Engineer: The target is LRP5_6 from Mytilus: MEFDIDTGNVTVLLEQSENVYAMDYDYKNRFIYFPRYNTHDIVRFAYPSKNTTLQTVIQSLSGPTGIAVDPTNGHIYWTDYNTNRLSRCNLDGNNVNVLSSLNSPLVIRLDLTNRWIYIVERFLGILKSRFDVAKQQNIVNSTSAPVDSMDIDTNEHRLYWINGEGDITSSKDDGSDVKTIHSTNVTAYYYAIGVVGSYIYYGNAYNQLLMVSKTPGSAQTVLYNDTSRIYSIFVLNSPGMSITIFSMFDDNLRRKLKRFFTISY

The starting nanobody, numbered sequentially: QVQLVESGGGLVQAGGSLRLSCTASGRTGNPQGAAWFRQAPGKEREFLATVKWQGGSTYYMDSVKGRFTISRDKGKNTVYLQMDSLKPEDTAVYYCTAMQGLPEFTKYWGQGTQVTVSS

Folding the sequences together gives this model.
């Protein structure tokens, strides 16, 4: 679904039978990429487009969790939670390479300008490396609770992450200047986070899309009530910026539709 | 709701051993893994080790690697932490957490079990 911040309108882009935990956008070719953990593949669809036919990019994976796209060099990067791997291929799925071993990886984000990779390792924190995966370091230690999600604001050079206890924390992209931004004090199955401008967007245990200021101690605002949990938030980096939100299936059965949300700035 | 019960803590002399257990009760699904954490007085909780349910792969922090062994019993819905060569700095409350469904999981903490290592 696409959520317009100015109007509050929600547009359904694509329906899925399983949860979608990550996505990224190829702005050059105008494709949205996302992994399917339970289908064991990576797929894409054209966006913006009225016809959202899914294309299989790569299949026969194990547990793909995170995805990031480098349109400039024509690569996609993904994490596999089950095999503990970082991998890369071409945008069409050809030339698959295993780049490194990880520890329970969930999230991957790219700084395309400065050419850095950031990876959440669920129990350890945030790893920073070059695109050639020359071993870097764990720049954020977050061992007190599992980390669920992370996003980067490349204009600020800051990272934002959320753990399963609902603590939102920020640092510089070198791991310095750590700040606690917000605490929900609610344990959830999975938190998703996205950042744009002065605001942080996250899903909660009650199927809500929420917004909070990057200023510590600010009150949260409910933007939207979904019928399903929101498992990923992606913010499109364009004029009139959009927030893309993925909704969860119903906990009863896998027959529930999945939803993608995009929030325009 | 899943409830987690840690047990097996106690007082032990340095160089001794303890075996901790973590048993899940209540509404259960197919677990995907578990982890052990500890919290010493005045310190933040710290991650120690994790095990994946399928395949049984493990990971250990350097502070406990070679001394602690995490394991699971699929039939009993139980996770263990075997602690050998205990040191006074291992004195803490030990917590387990269960992971149910990936990448989504239940982040329930038990009440913890006290481990005290005397010099």
């Amino acid at each position: 679904m696409e959520f317009d911040i100015d109007t509050g309108n929600v547009t359904v882009l694509l329906e899925q039978s399983e949860n979608v935990y990550a996505m990224d956008y190829d702005y050059k070719n105008r494709f949205i990429y996302f992994p399917r953990y339970n289908t064991h593949d990576i797929v894409r669809f054209a966006y913006p487009s009225k016809n959202t036919t899914l294309q299989t990019v790569i299949q026969s994976l194990s547990g793909p969790t995170g995805i990031a796209v480098d349109p400039t060099n024509g690569h996609i990067y993904w994490t596999d939670y089950n095999t503990n791997r970082l991998s890369r291929c071409n945008l069409d799925g050809n030339n698959v390479n295993v780049l490194s071993s990880l520890n329970s990886p969930l999230v991957i984000r790219l700084d395309l300008t400065n050419r850095w990779i950031y990876i959440v390792e669920r129990f350890l924190g945030i790893l920073k490396s070059r695109f050639d995966v020359a071993k870097q370091q764990n720049i954020v230690n977050s061992t007190s609770a599992p980390v669920d999600s992370m996003d980067i604001d490349t204009n600020e050079h800051r990272l934002y992450w959320i753990n399963g206890e609902g603590d939102i924390t920020s640092s510089k992209d070198d791991g310095s200047d750590v700040k606690t931004i917000h605490s929900t004090n609610v344990t959830a199955y999975y938190y998703a986070i996205g950042v744009v401008g002065s605001y942080i967007y996250y899903g909660n245990a009650y199927n809500q899309l929420l917004m909070v200021s990057k200023t510590p101690g600010s009150a949260q605002t409910v933007l939207y009530n979904d019928t399903s949990r929101i498992y990923s938030i992606f913010v499109l980096n364009s004029p009139g910026m959009s927030i893309t939100i993925f909704s969860m299936f119903d906990d009863n059965l896998r027959r529930k539709l999945k939803r993608f949300f995009t929030i325009s700035y | 709701q899943v409830q987690l019960v840690e047990s097996g803590g106690g007082l032990v002399q340095a160089g001794g051993s303890l075996r901790l257990s973590c048993t899940a009760s209540g509404r259960t699904g197919n677990p995907q893994g578990a982890a052990w954490f500890r919290q010493a007085p005045g310190k933040e909780r710290e991650f120690l080790a994790t095990v994946k349910w399928q395949g049984g792969s493990t990971y250990y922090m350097d502070s406990v690697k070679g001394r602690f062994t995490i394991s699971r019993d699929k039939g009993k819905n139980t996770v263990y932490l075997q602690m050998d060569s205990l040191k006074p700095e291992d004195t803490a409350v030990y917590y387990c957490t269960a992971m149910q469904g990936l990448p989504e999981f239940t982040k329930y903490w038990g009440q913890g079990t006290q481990v005290t290592v005397s010099s």

Analyst: All structures and binding changes here are a model's predictions, not measurements.

Engineer: Is Y59G with F105L enhancing, neutral or detrimental?

Analyst: Strongly detrimental, by prediction. The binder's Y59 in CDR2 rested on target N103 and L124, while F105 in CDR3 lay against target R122 and P146. The variant has no reliable pose. Losing ring surface may hurt, but the mutations cannot be separated.

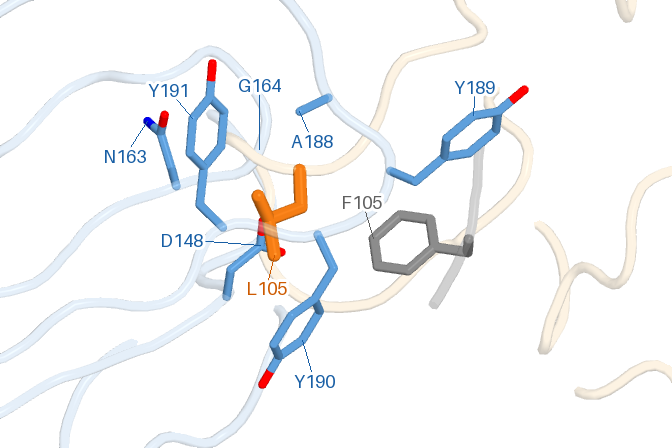
F105L laid onto the earlier pose near target Y189 and Y190, with the old side chain gray, the new orange and target residues blue. Here and below, any dashes link polar atoms that lie close in one sampled model; only those that persist from model to model count as bonds in the text.

Engineer: Can I order T50F, F105V and K107W without worrying about losing binding?

Analyst: No, predicted binding drops sharply, with no dependable pose. T50 in CDR2 touched target F123, and K107 in CDR3 paired with target D148. Tryptophan cannot make that salt bridge, and valine offers less surface than F105.

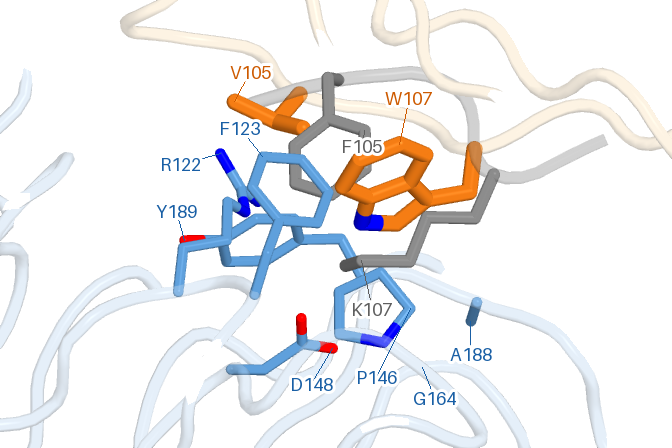
K107W and F105V near target R122, D148 and Y189.

Engineer: Would T50K with Y59M bind any differently?

Analyst: Yes, far more weakly in the model, again without a trustworthy pose. Lysine may put a charge against target F123, and methionine replaces the ring covering target L124. The starting design remains the incumbent.

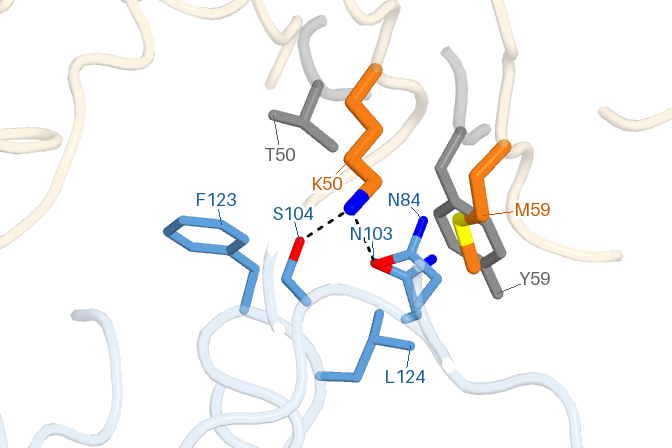
Y59M and T50K near target N103, F123 and L124.

Engineer: Is G33E with P103F expected to increase affinity?

Analyst: Yes, a large increase is expected. G33 in CDR1 had no steady contact; glutamate hydrogen-bonds to target Y81 and S104 and lies against Y81 and F123. In CDR3, P103 touched target Y21 and Y37, whereas phenylalanine reaches Y21, L106 and Y231. Both plausibly fill unused space, and both carry forward.

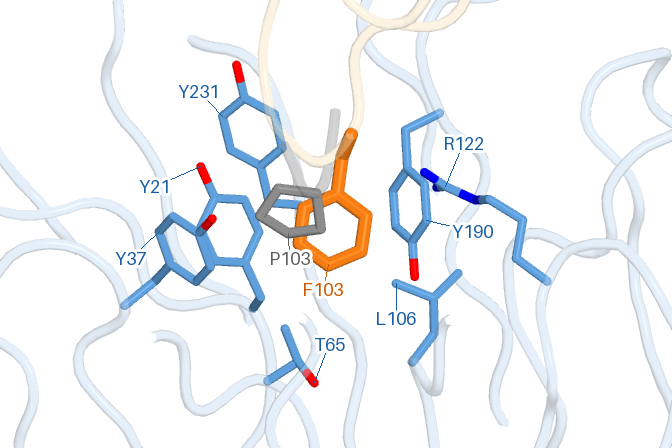
P103F near target Y21, L106 and Y231.

Engineer: Does adding M99T, L102T and K107D retain, exceed or fall short of the incumbent's binding?

Analyst: It exceeds it in the prediction, with a shifted pose. T99 hydrogen-bonds to target R122, which methionine only leaned on. T102 trades leucine's packing among the target's tyrosines for a backbone bond to N38. Position 107 switches salt bridges from target D148 to R122, though D148's like charge stays close. Polar partners may suit that arginine. All three CDR3 mutations are kept.

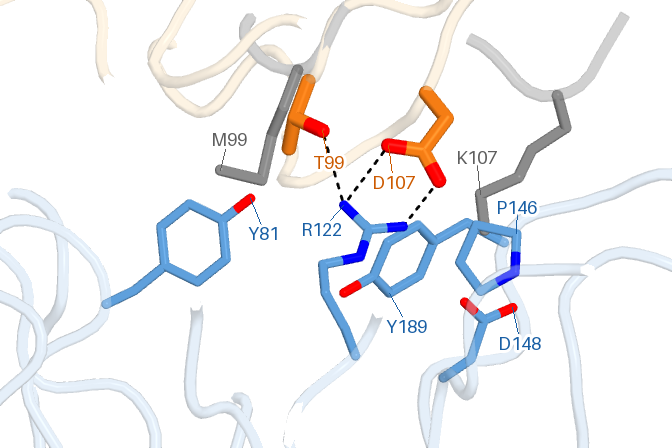
K107D and M99T near target R122 and D148, with the old binder laid onto the new pose.

Engineer: How would you classify T99S with F105W?

Analyst: As very detrimental to predicted affinity. S99 loses the bond to target R122. F105 had settled among target Y21, Y37, Y81 and Y189; tryptophan touches only R122 and Y189, perhaps being too bulky for that space.

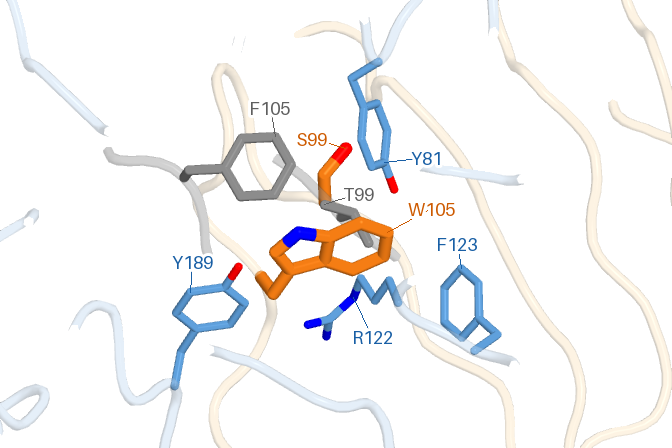
F105W and T99S near target R122 and Y189, with the old binder laid onto the new pose.

Engineer: Is E104S with F105L safe to order?

Analyst: No, binding likely falls a long way. E104 in CDR3 hydrogen-bonded to and rested on target Y231, which serine hardly reaches. The pose shifts, leaving L105 only grazing target L106 and R122. Glutamate may help hold the loop down.

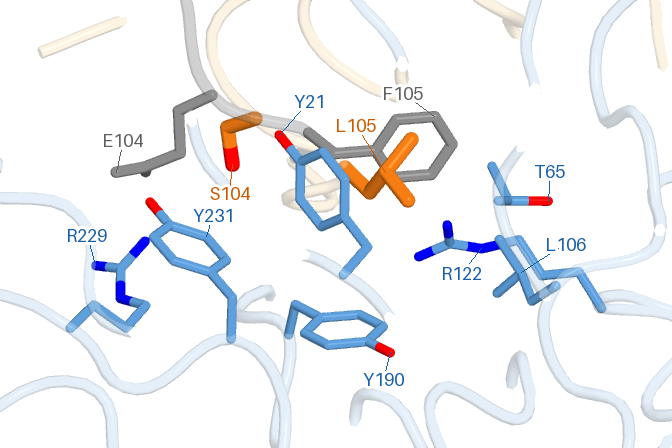
F105L and E104S near target L106, R122 and Y231.

Engineer: Would R27Y with E33M change binding?

Analyst: Yes, it is modelled as much weaker. Position 27 in CDR1 makes no steady contact either way. M33 still touches target F123 but loses the hydrogen bonds to Y81 and S104, the likelier cause.

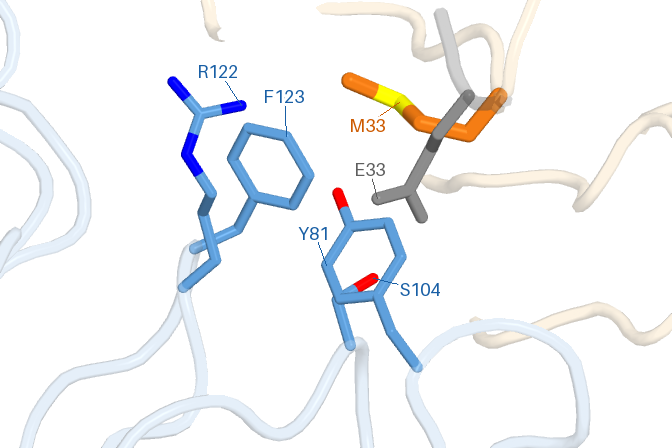
E33M near target Y81, S104 and F123.

Engineer: Should G101L with F105L raise affinity?

Analyst: Yes, an increase is expected. G101 in CDR3 only brushed the target. L101 packs against target Y21, Y37 and Y81, formerly covered by F105, and its backbone bonds to N19 and Y21. L105 sits against target Y21, L106, R122 and Y190. The leucines seem to share this aromatic patch, so F105L's earlier losses may reflect its accompanying mutations or the earlier loop. This becomes the incumbent.

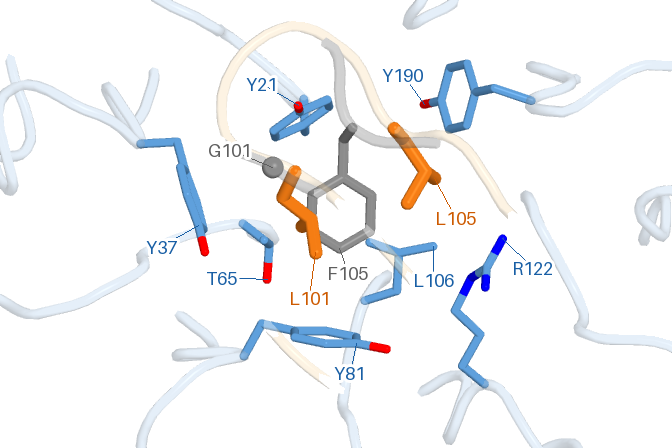
F105L and G101L near target Y21, Y37, Y81 and L106.

Engineer: How does L101Q with E104F and L105R measure up to the incumbent?

Analyst: Its predicted binding falls far short. Q101 barely reaches target N38. F104 moves into the tyrosine patch, giving up glutamate's salt bridge with target R229 and bond to Y231. R105 bonds to the backbone of target Y21 and Y191 but leaves L106. The new contacts apparently cannot replace the old.

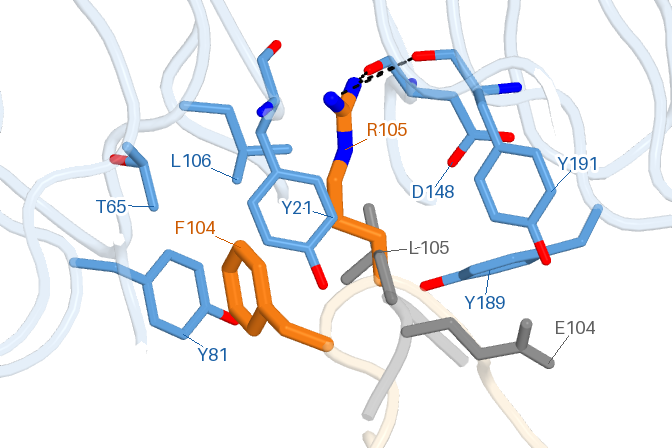
L105R and E104F near target Y21, Y81 and Y191.

Engineer: What class of effect has T102K with F103L?

Analyst: Neutral, as computed. Position 102 keeps its backbone bonds to target N19 and N38, and 103 its bond to N19, though contact with target R255 goes. In this pose, backbone seems to matter more than side chain here. The incumbent stays.

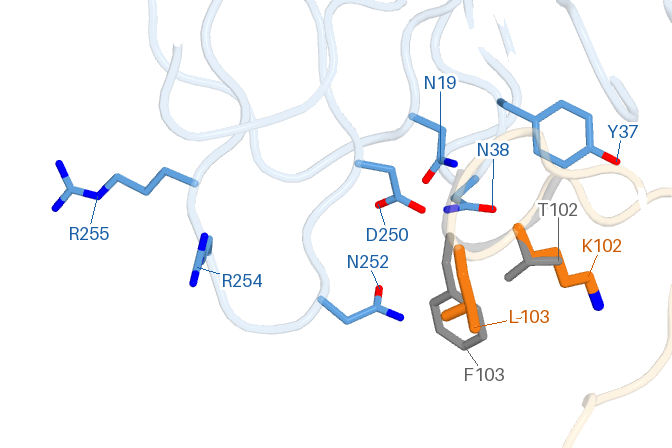
F103L and T102K near target N19, N38 and R255.

Engineer: Can I order E33Y, F103L and D107S without risking binding?

Analyst: No, expect a steep drop. Y33 still bonds to target Y81 and S104, through their backbone, but the pose shifts. L103 loses target N19, S107 loses the R122 salt bridge, and framework F47 leaves target T143. Since F103L was tolerated alongside T102K, the other two mutations look more suspect.

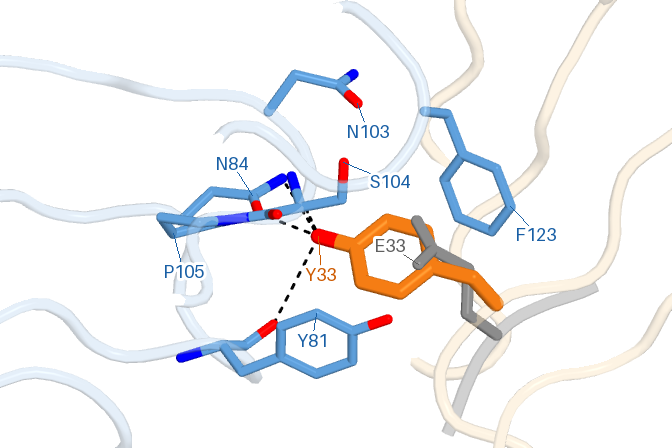
E33Y near target Y81, N84 and S104.

Engineer: Would E33P with T99S bind differently from the incumbent?

Analyst: Yes, far more weakly by prediction. Proline loses all of E33's steady contacts. S99 gains backbone bonds to target Y81 and R122, which T99 now only brushed, but the pose moves and binder L101 and T102 release target N19.

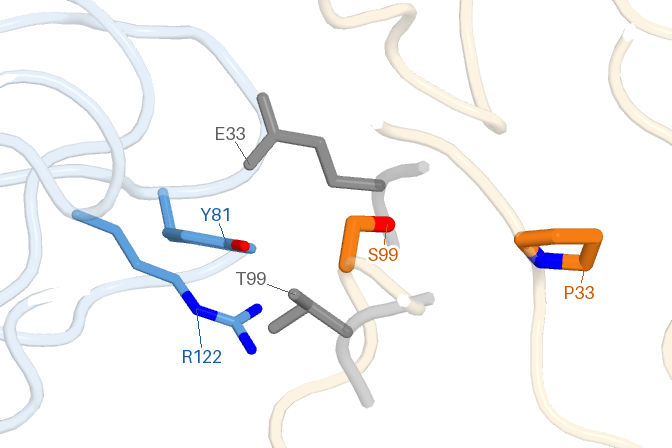
E33P and T99S near target Y81 and R122, with the old binder laid onto the new pose.

Engineer: Is an increase expected from E33P with D107G?

Analyst: No, a large decrease is expected. Neither new residue holds the target, so the bonds to its Y81 and S104 and the R122 salt bridge vanish. The pose shifts again, suggesting these acidic residues help position the binder.

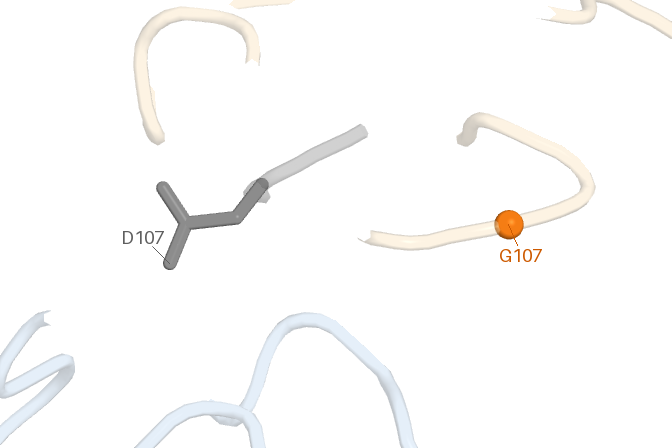
D107G with the old binder laid onto the new pose and no target residue close enough to draw.

Engineer: Which design is best overall?

Analyst: The one carrying G33E, M99T, G101L, L102T, P103F, F105L and K107D, predicted to bind far better than the start: QVQLVESGGGLVQAGGSLRLSCTASGRTGNPQEAAWFRQAPGKEREFLATVKWQGGSTYYMDSVKGRFTISRDKGKNTVYLQMDSLKPEDTAVYYCTATQLTFELTDYWGQGTQVTVSS

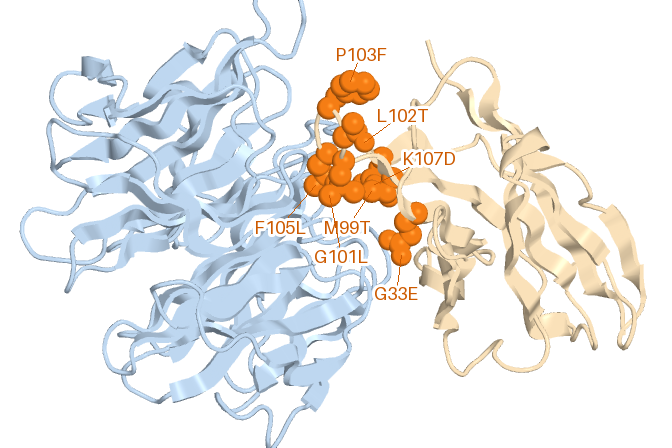
The final complex, with the target pale blue, the binder pale orange and mutated side chains as orange spheres.

Engineer: What does this target want from a binder?

Analyst: The predictions favor glutamate at binder position 33 for target Y81 and S104, glutamate at 104 for R229 and Y231, and aspartate at 107 for R122. They favor leucines at 101 and 105 together around target Y21, while 102 and 103 contribute mainly backbone bonds and allow some variation. Binder F37, F47 and Y59 cover the target's hydrophobic F123 and L124, and R45 pairs with target E165.

They discourage removing those three acidic residues, placing polar side chains at 101 and 105, shortening T99 or enlarging T50. Every mutation came with others, so each single-position preference is an inference.